# Side-chain replacements in a minibinder against a Eubacteriales nucleoside-triphosphatase

Target, a nucleoside-triphosphatase from Eubacteriales: MKNKIFITAKPGSGKTTAIKEIVSQIGIEKCKGFYTEEIRKNQKRAGFKIKTLDGREGILASTDSKSGLRHGKYGLDIETFEELCLSSIESGIDDDKVIVIDEVGPMEMHSEKFKTLLKIIIKRPSIVIGSICYRNFPWIDEFKRSKEIEVIELNLENRNDIPSIVLTKLGIK

Starting minibinder: DKKLMKKLKKQIKKVEKAGKVTEKSVKKVNKLASKISNKSKMKLMDMLEKVGDKIGNYSLFERVGRMLIRR

Backbone model:
Amino acid sequence: MKNKIFITAKPGSGKTTAIKEIVSQIGIEKCKGFYTEEIRKNQKRAGFKIKTLDGREGILASTDSKSGLRHGKYGLDIETFEELCLSSIESGIDDDKVIVIDEVGPMEMHSEKFKTLLKIIIKRPSIVIGSICYRNFPWIDEFKRSKEIEVIELNLENRNDIPSIVLTKLGIK
Amino acid sequence: DKKLMKKLKKQIKKVEKAGKVTEKSVKKVNKLASKISNKSKMKLMDMLEKVGDKIGNYSLFERVGRMLIRR
Repeated sequence: MKNKIFITAKPGSGKTTAIKEIVSQIGIEKCKGFYTEEIRKNQKRAGFKIKTLDGREGILASTDSKSGLRHGKYGLDIETFEELCLSSIESGIDDDKVIVIDEVGPMEMHSEKFKTLLKIIIKRPSIVIGSICYRNFPWIDEFKRSKEIEVIELNLENRNDIPSIVLTKLGIK
Repeated sequence: DKKLMKKLKKQIKKVEKAGKVTEKSVKKVNKLASKISNKSKMKLMDMLEKVGDKIGNYSLFERVGRMLIRR
């Protein structure tokens, strides 16, 4: 029925791991989009990078950044994020691939282009799989209520079941 | 942005009343939309989405949105 499915979970509960498992079962060559991954220095979180499914990457956020655009202790590189995100998704919105968006979160909300992309892709036929931050933010909360999307909470009790639940809802398994 | 948004609202209302999206209407809206600030883009997208909901056709919404992304 709905084919735009987003996972929400408390930080560190395994959202990205679940999404990677789903992508693996679909086949990565049938998917496009990106993941957000932590950057760590000396066992401490120092930022976040974007990794596209087609193998490109760039820094979204870093403690070392001198950028004036910030989110907490992180300086943001929204231009790099937009380039990677848009080039991985927008150029082939109608190409039958599954679109992967990890994550719709507060750092990414600094991009008006990303917000516009999100609103466009949920109106298109393509399957969308992604994650949404657990905390409440006004624009993201409104996006969560879109009629086209379904949000599923992942927690410690169900995280091993989430990939099969999502694949079943999408009619893939 | 106030003056541009008033012109945009007028053009969008014409599409809503007509119940259809034409190439001329897309060109008029895109020309005006290309000049608005980033802060107003989401408000514009919200208006276009509501028109799409009402007339059952999201092509104006999608085409304006794609133009705004590519800029």

All structures and binding outcomes described here came from computer predictions of the complex, not from measurement.

Step 1. The replacement R70→K, in the binder's fourth helix, left predicted binding about the same. R70 had formed a salt bridge with the target's E90, whereas the lysine only grazed that residue. Lysine kept the positive charge, and the even result suggested that little depended on a close pairing here. The starting design remained the baseline.

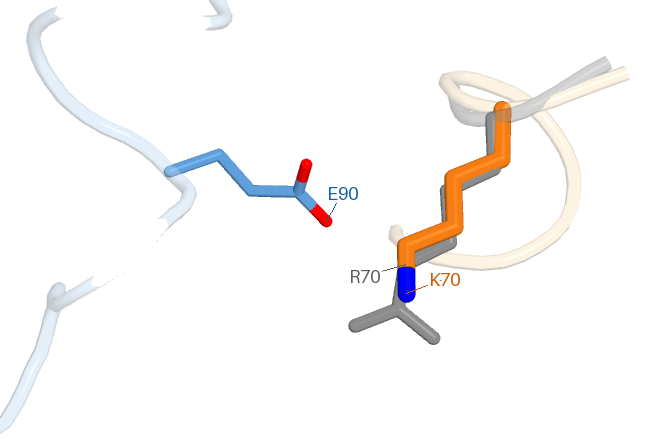
R70→K beside target E90, with the old side chain in gray, the new one in orange and the target's residues in blue. In every panel, a dashed line is a polar contact in that particular model; only those that persist from model to model count as bonds in the text.

Step 2. Together, M42→Q in helix 3 and I69→V in helix 4 were predicted to weaken binding. M42 had rested against the target's K115, K119 and W139. Glutamine kept the K115 contact and hydrogen-bonded to target E112, T116 and W139. Valine still reached target L86, T116 and L117, but lacked the backbone hydrogen bond that I69 had made to target K113. Elsewhere, binder F61 lost touch with target I120, and binder D46 and E49 came near the like charges of target E142 and E148. The new hydrogen bonds apparently did not offset these changes, though neither replacement could be blamed individually. Both were dropped.

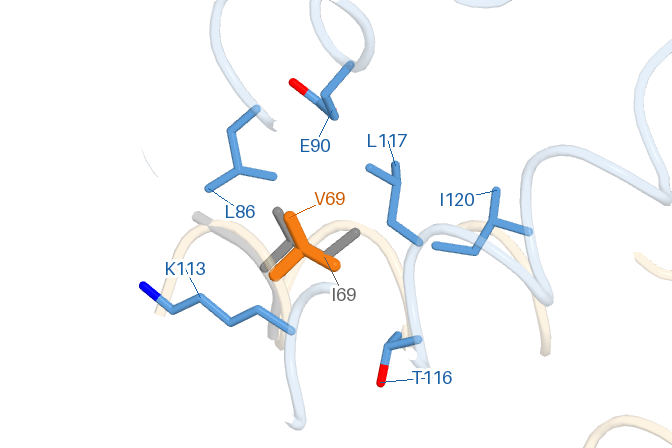
I69→V among target L86, E90, K113, T116, L117 and I120.

Step 3. On its own, M42→L scored below the baseline. Of the methionine's partners on the target, leucine retained K115 but lost K119 and W139. Both side chains are hydrophobic, so shape was the likely difference: unbranched, flexible methionine can extend where leucine cannot. M42 stayed.

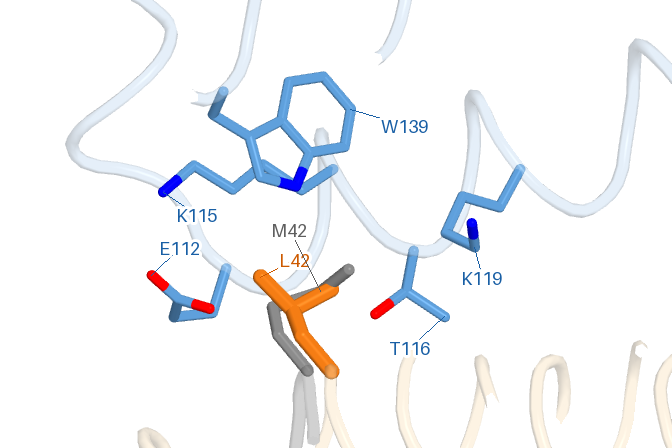
M42→L with target E112, K115, T116, K119 and W139.

Step 4. Predicted binding was stronger with the combination of I12→A in helix 1, N30→S in helix 2 and E62→I in helix 4. Binder positions 12 and 30 had no lasting contact with the target before or after. At position 62, a salt bridge to target R124 gave way to nonpolar contact with K123 and R124, whose long side chains offer hydrocarbon surface as well as charge. Binder R66 also lost its salt bridge to target D94. The new packing may have helped, but so may the distant changes, and their effects were not separated. All three entered the baseline.

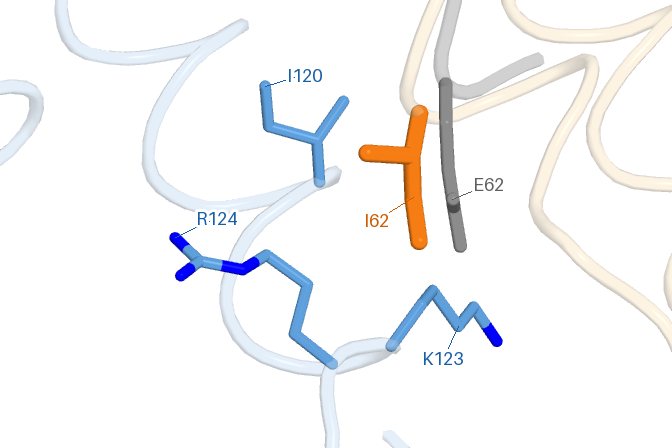
E62→I near target I120, K123 and R124.

Step 5. Shortening an acidic side chain in helix 3, E49→D, was computed to be strongly unfavorable. Glutamate had made salt bridges with the target's K119 and K123 while also lying against K123. Aspartate preserved the salt bridges but not the packing. Charge alone therefore seemed insufficient, and glutamate's extra methylene probably provided the reach for a close fit. The baseline kept E49.

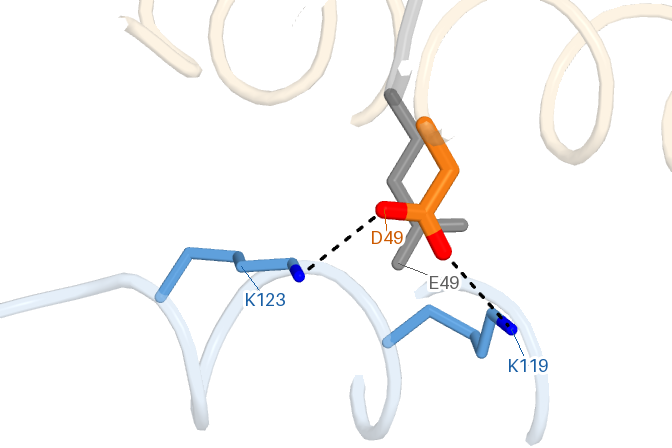
E49→D with target K119 and K123.

Step 6. With Y58→I in helix 4, the design scored far below the baseline. The tyrosine had lain against target K123, but the isoleucine variant could not be placed reliably on the target, so its contacts were unknown. A flat aromatic ring is a good partner for a lysine side chain, and a shorter, branched residue may have been unable to stand in for it. The replacement was discarded.

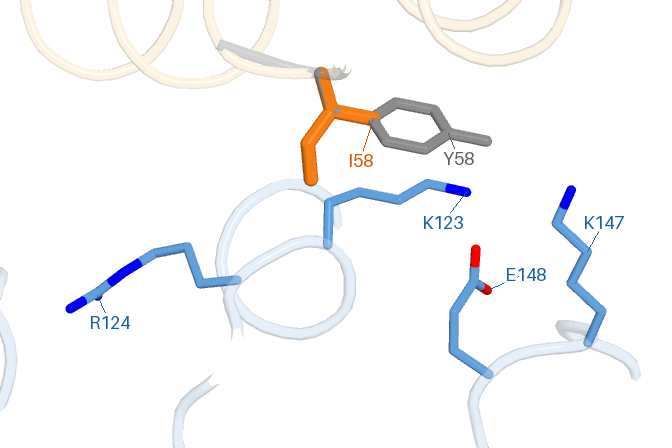
Y58→I, with the variant laid onto the earlier design's pose, near target K123, R124, K147 and E148.

Step 7. At the same position, Y58→R was predicted to weaken binding. Arginine maintained contact with target K123 but brought a positive charge close to both that lysine and target K147. Binder D53 lost a salt bridge to K147 and binder I62 lost contact with K123, although binder M42 gained contact with target T116. Taken with the isoleucine result, this suggested that the site preferred a broad, uncharged side chain. Y58 was retained.

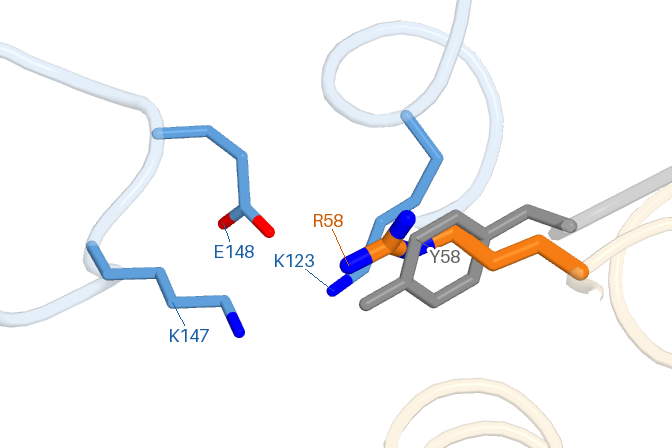
Y58→R with target K123, K147 and E148.

Step 8. The predicted effect of pairing E49→A with I62→Y was strongly negative. Alanine gave up the salt bridges to target K119 and K123 and hardly reached K123 at all. Tyrosine covered target K123 and R124, as isoleucine had, and added a hydrogen bond to the K123 backbone. Binder M42 also gained contact with target T116, and binder D53 a salt bridge with K123. Given step 5, removing the glutamate was the likelier cause of the decline, but the tyrosine was not tested alone. Neither replacement was carried forward.

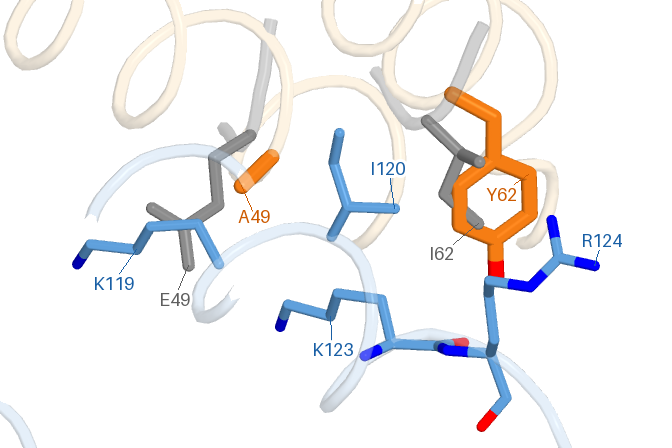
I62→Y and E49→A with target K119, I120, K123 and R124.

Step 9. Predicted binding was much weaker when E49→L was combined with I69→M. No dependable arrangement of the complex emerged, leaving no new contacts to compare. Leucine could not have supplied the glutamate's salt bridges to target K119 and K123. Methionine, meanwhile, changed the shape of a side chain that had nestled among target L86, K113, T116 and L117. Either change might have been responsible, and the baseline stood.

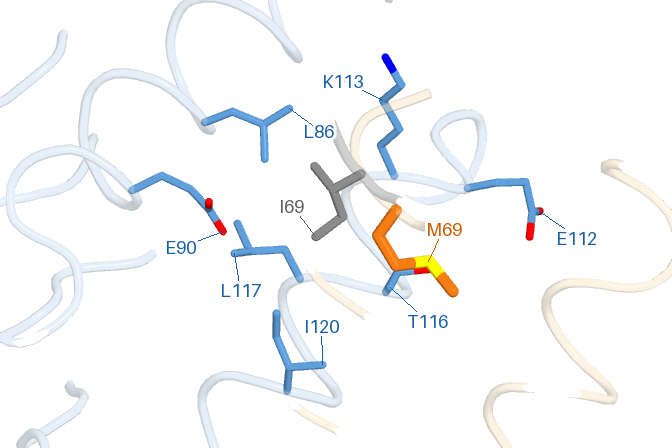
I69→M, with the variant laid onto the earlier design's pose, among target L86, E90, E112, K113, T116, L117 and I120.

Step 10. Two replacements in helix 4, F61→M and I62→E, were together computed to be favorable. F61 had touched target K119, I120 and K123, while methionine touched only K123. The restored glutamate at position 62 regained its salt bridge to target R124 and lay against both I120 and R124. In helix 3, binder M42 gained contact with target T116 and binder M45 with K119. Exchanging a rigid ring for a flexible chain may have let the neighboring residues settle more closely, though the credit belonged to the pair. The reversal at position 62 also cautioned against attributing step 4 to isoleucine. This variant became the baseline, with A12 and S30 still in place.

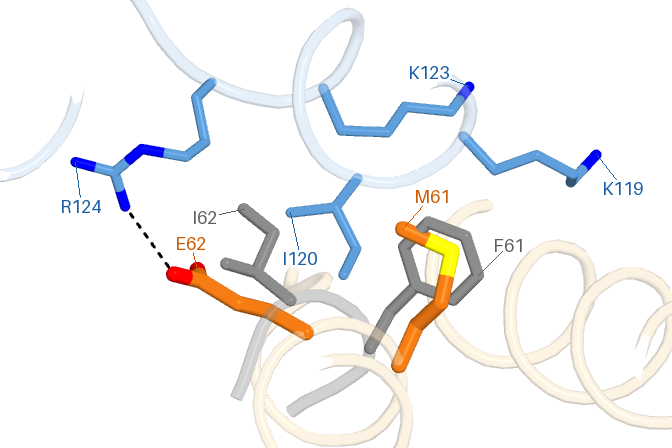
F61→M and I62→E with target K119, I120, K123 and R124.

Step 11. In helix 3, K41→F was predicted to strengthen binding. The lysine had made no persistent contact with the target. Phenylalanine settled against target E112, and binder N38, about a helical turn away, came into contact with the same residue. The ring probably extended the edge of the interface by covering the hydrocarbon part of the glutamate, a reminder that an acidic target residue can offer packing surface too. F41 joined the baseline.

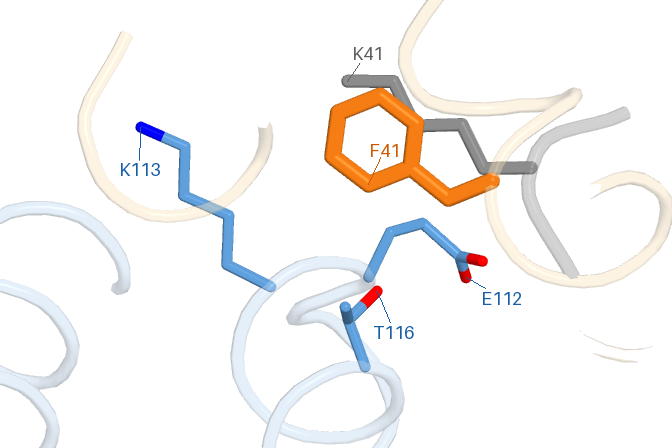
K41→F near target E112, K113 and T116.

Step 12. A variant carrying N38→K in helix 3 and M61→W in helix 4 scored well below the baseline, by a large margin. Lysine kept the asparagine's contact with target E112 and formed a salt bridge with target E82, but sat near the like charge of target K113. Tryptophan spread across target K119, I120 and K123, where methionine had met only K123. Meanwhile, binder D53 lost its salt bridge to K123 and binder I69 its packing against K113. Repulsion or excess bulk could have disturbed the fit, and the two could not be told apart. Both replacements were set aside.

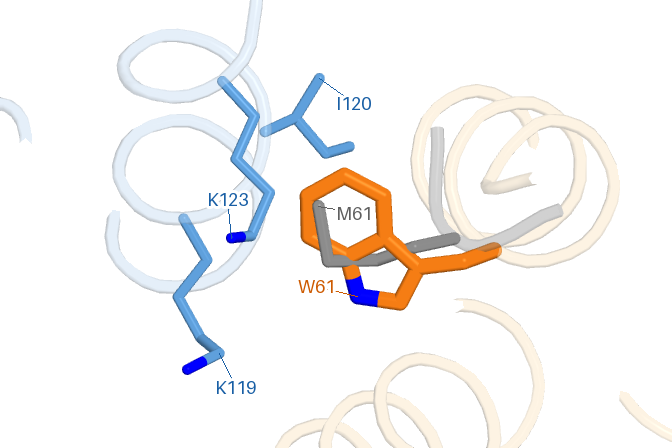
M61→W with target K119, I120 and K123.

Step 13. Making E49→K, E62→I and R71→Y at once had a strongly negative predicted effect. The variant's position on the target was too uncertain to read contacts from. The baseline had used E49 to pair with target K119 and K123, E62 to pair with target R124, and the terminal R71 for a backbone hydrogen bond to target K113. Placing a lysine opposite the target's lysines was a plausible source of trouble, consistent with the other results at position 49, but it was not isolated. None of the three was kept.

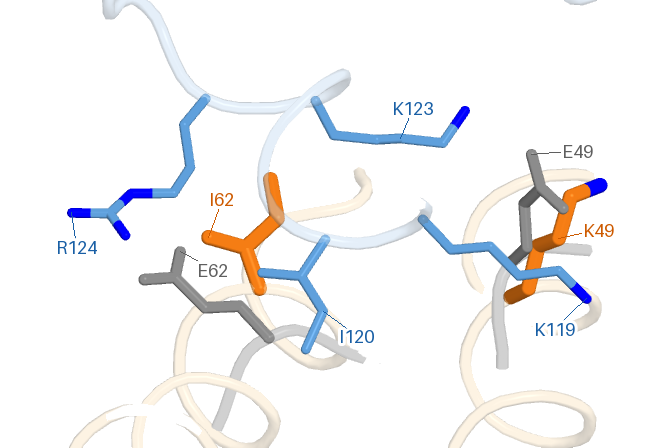
E62→I and E49→K with target K119, I120, K123 and R124.

Step 14. Enlarging a hydrophobic residue in helix 4, I69→W, was predicted to weaken binding sharply. Tryptophan kept the isoleucine's packing partners on the target, added E90 and I120, and hydrogen-bonded to the K113 backbone. Binder D53, M61 and L68 also gained contacts, with target K147, I120 and E112 respectively. However, binder N38 and F41 lost touch with target E112, and binder M42 with T116. The large ring may have shifted the binder and lifted that end of helix 3 away, so a wider set of contacts did not mean a better fit. I69 remained.

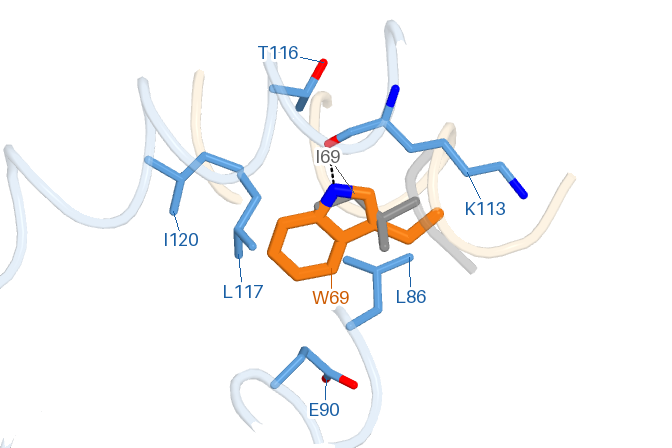
I69→W among target L86, E90, K113, T116, L117 and I120.

Step 15. Predicted binding became much weaker with M61→D. Methionine had leaned on target K123, whereas aspartate only brushed target I120 and formed no salt bridge with the nearby lysines. Binder M45 lost its contact with I120, while binder R66 moved away from target R124 and touched I93. A short, charged side chain was probably costly beside this nonpolar surface, where it would shed water without gaining a partner. The baseline kept M61.

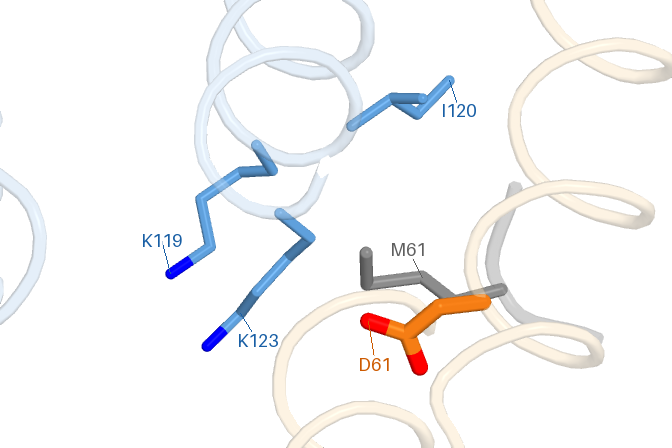
M61→D with target K119, I120 and K123.

Step 16. The polar replacement I69→N was computed to be highly unfavorable, and the modelling did not settle on a credible binding position. Asparagine is near isoleucine in size, but its amide would be a poor match for target L86 and L117. Since tryptophan had also scored far lower, as had to varying degrees the variants containing valine or methionine, the site appeared to need both hydrophobicity and a particular shape. Isoleucine was again retained.

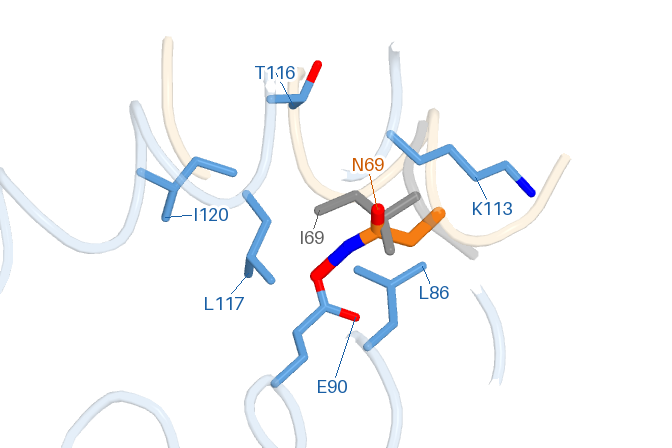
I69→N among target L86, E90, K113, T116, L117 and I120.

Step 17. Removing a charge in helix 3 with D53→N made no appreciable difference to predicted binding. Aspartate had formed a salt bridge with target K123, and asparagine made only glancing contact with it. That bridge seemed dispensable, perhaps because binder E49 already paired with the same lysine. The baseline was unchanged.

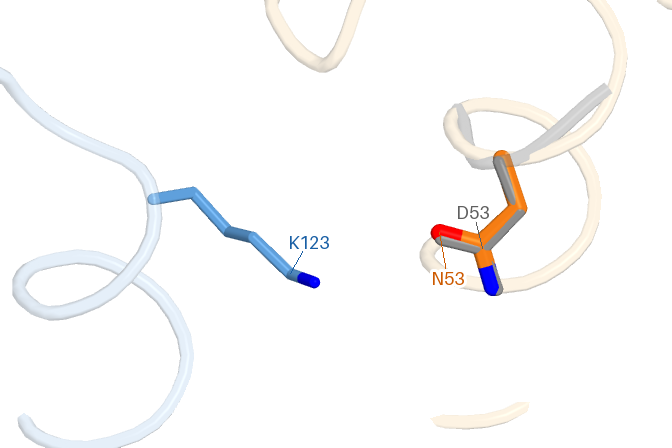
D53→N beside target K123.

The best design overall was the one reached in step 11. It carried I12→A, N30→S, K41→F and F61→M, with position 62 back at its original glutamate. It scored far above the starting design, and its interface was predicted with confidence.

Final minibinder: DKKLMKKLKKQAKKVEKAGKVTEKSVKKVSKLASKISNKSFMKLMDMLEKVGDKIGNYSLMERVGRMLIRR

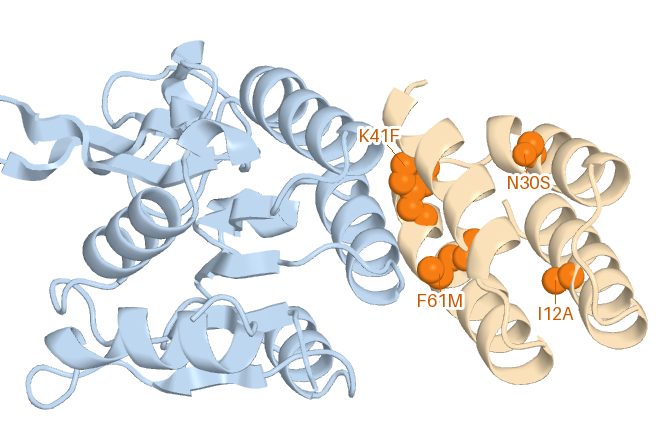
The whole final complex, with the target in pale blue, the binder in pale orange and the side chains that differ from the start as orange spheres.

Against this target, the predictions favored a binder whose third and fourth helices combined close packing with well-placed acidic residues. Around target K119 and K123, they favored a full-length glutamate at binder position 49 and an aromatic tyrosine at 58. Binder D46 and E62 added salt bridges to target K119 and R124, although position 62 also accommodated isoleucine. The bridges from binder D53 and R70 appeared to matter little.

For packing, the predictions favored isoleucine at binder position 69 against target L86, T116 and L117, methionine at 42 reaching target W139, and phenylalanine at 41 over target E112. Methionine suited binder position 61 when accompanied by E62, with binder M45 covering target T116, K119 and I120 alongside it. The changes to avoid, on these predictions, were shortening E49 or losing its negative charge, putting a branched or positive residue at 58, branching at 42, an acid at 61, and a bulky or polar residue at 69.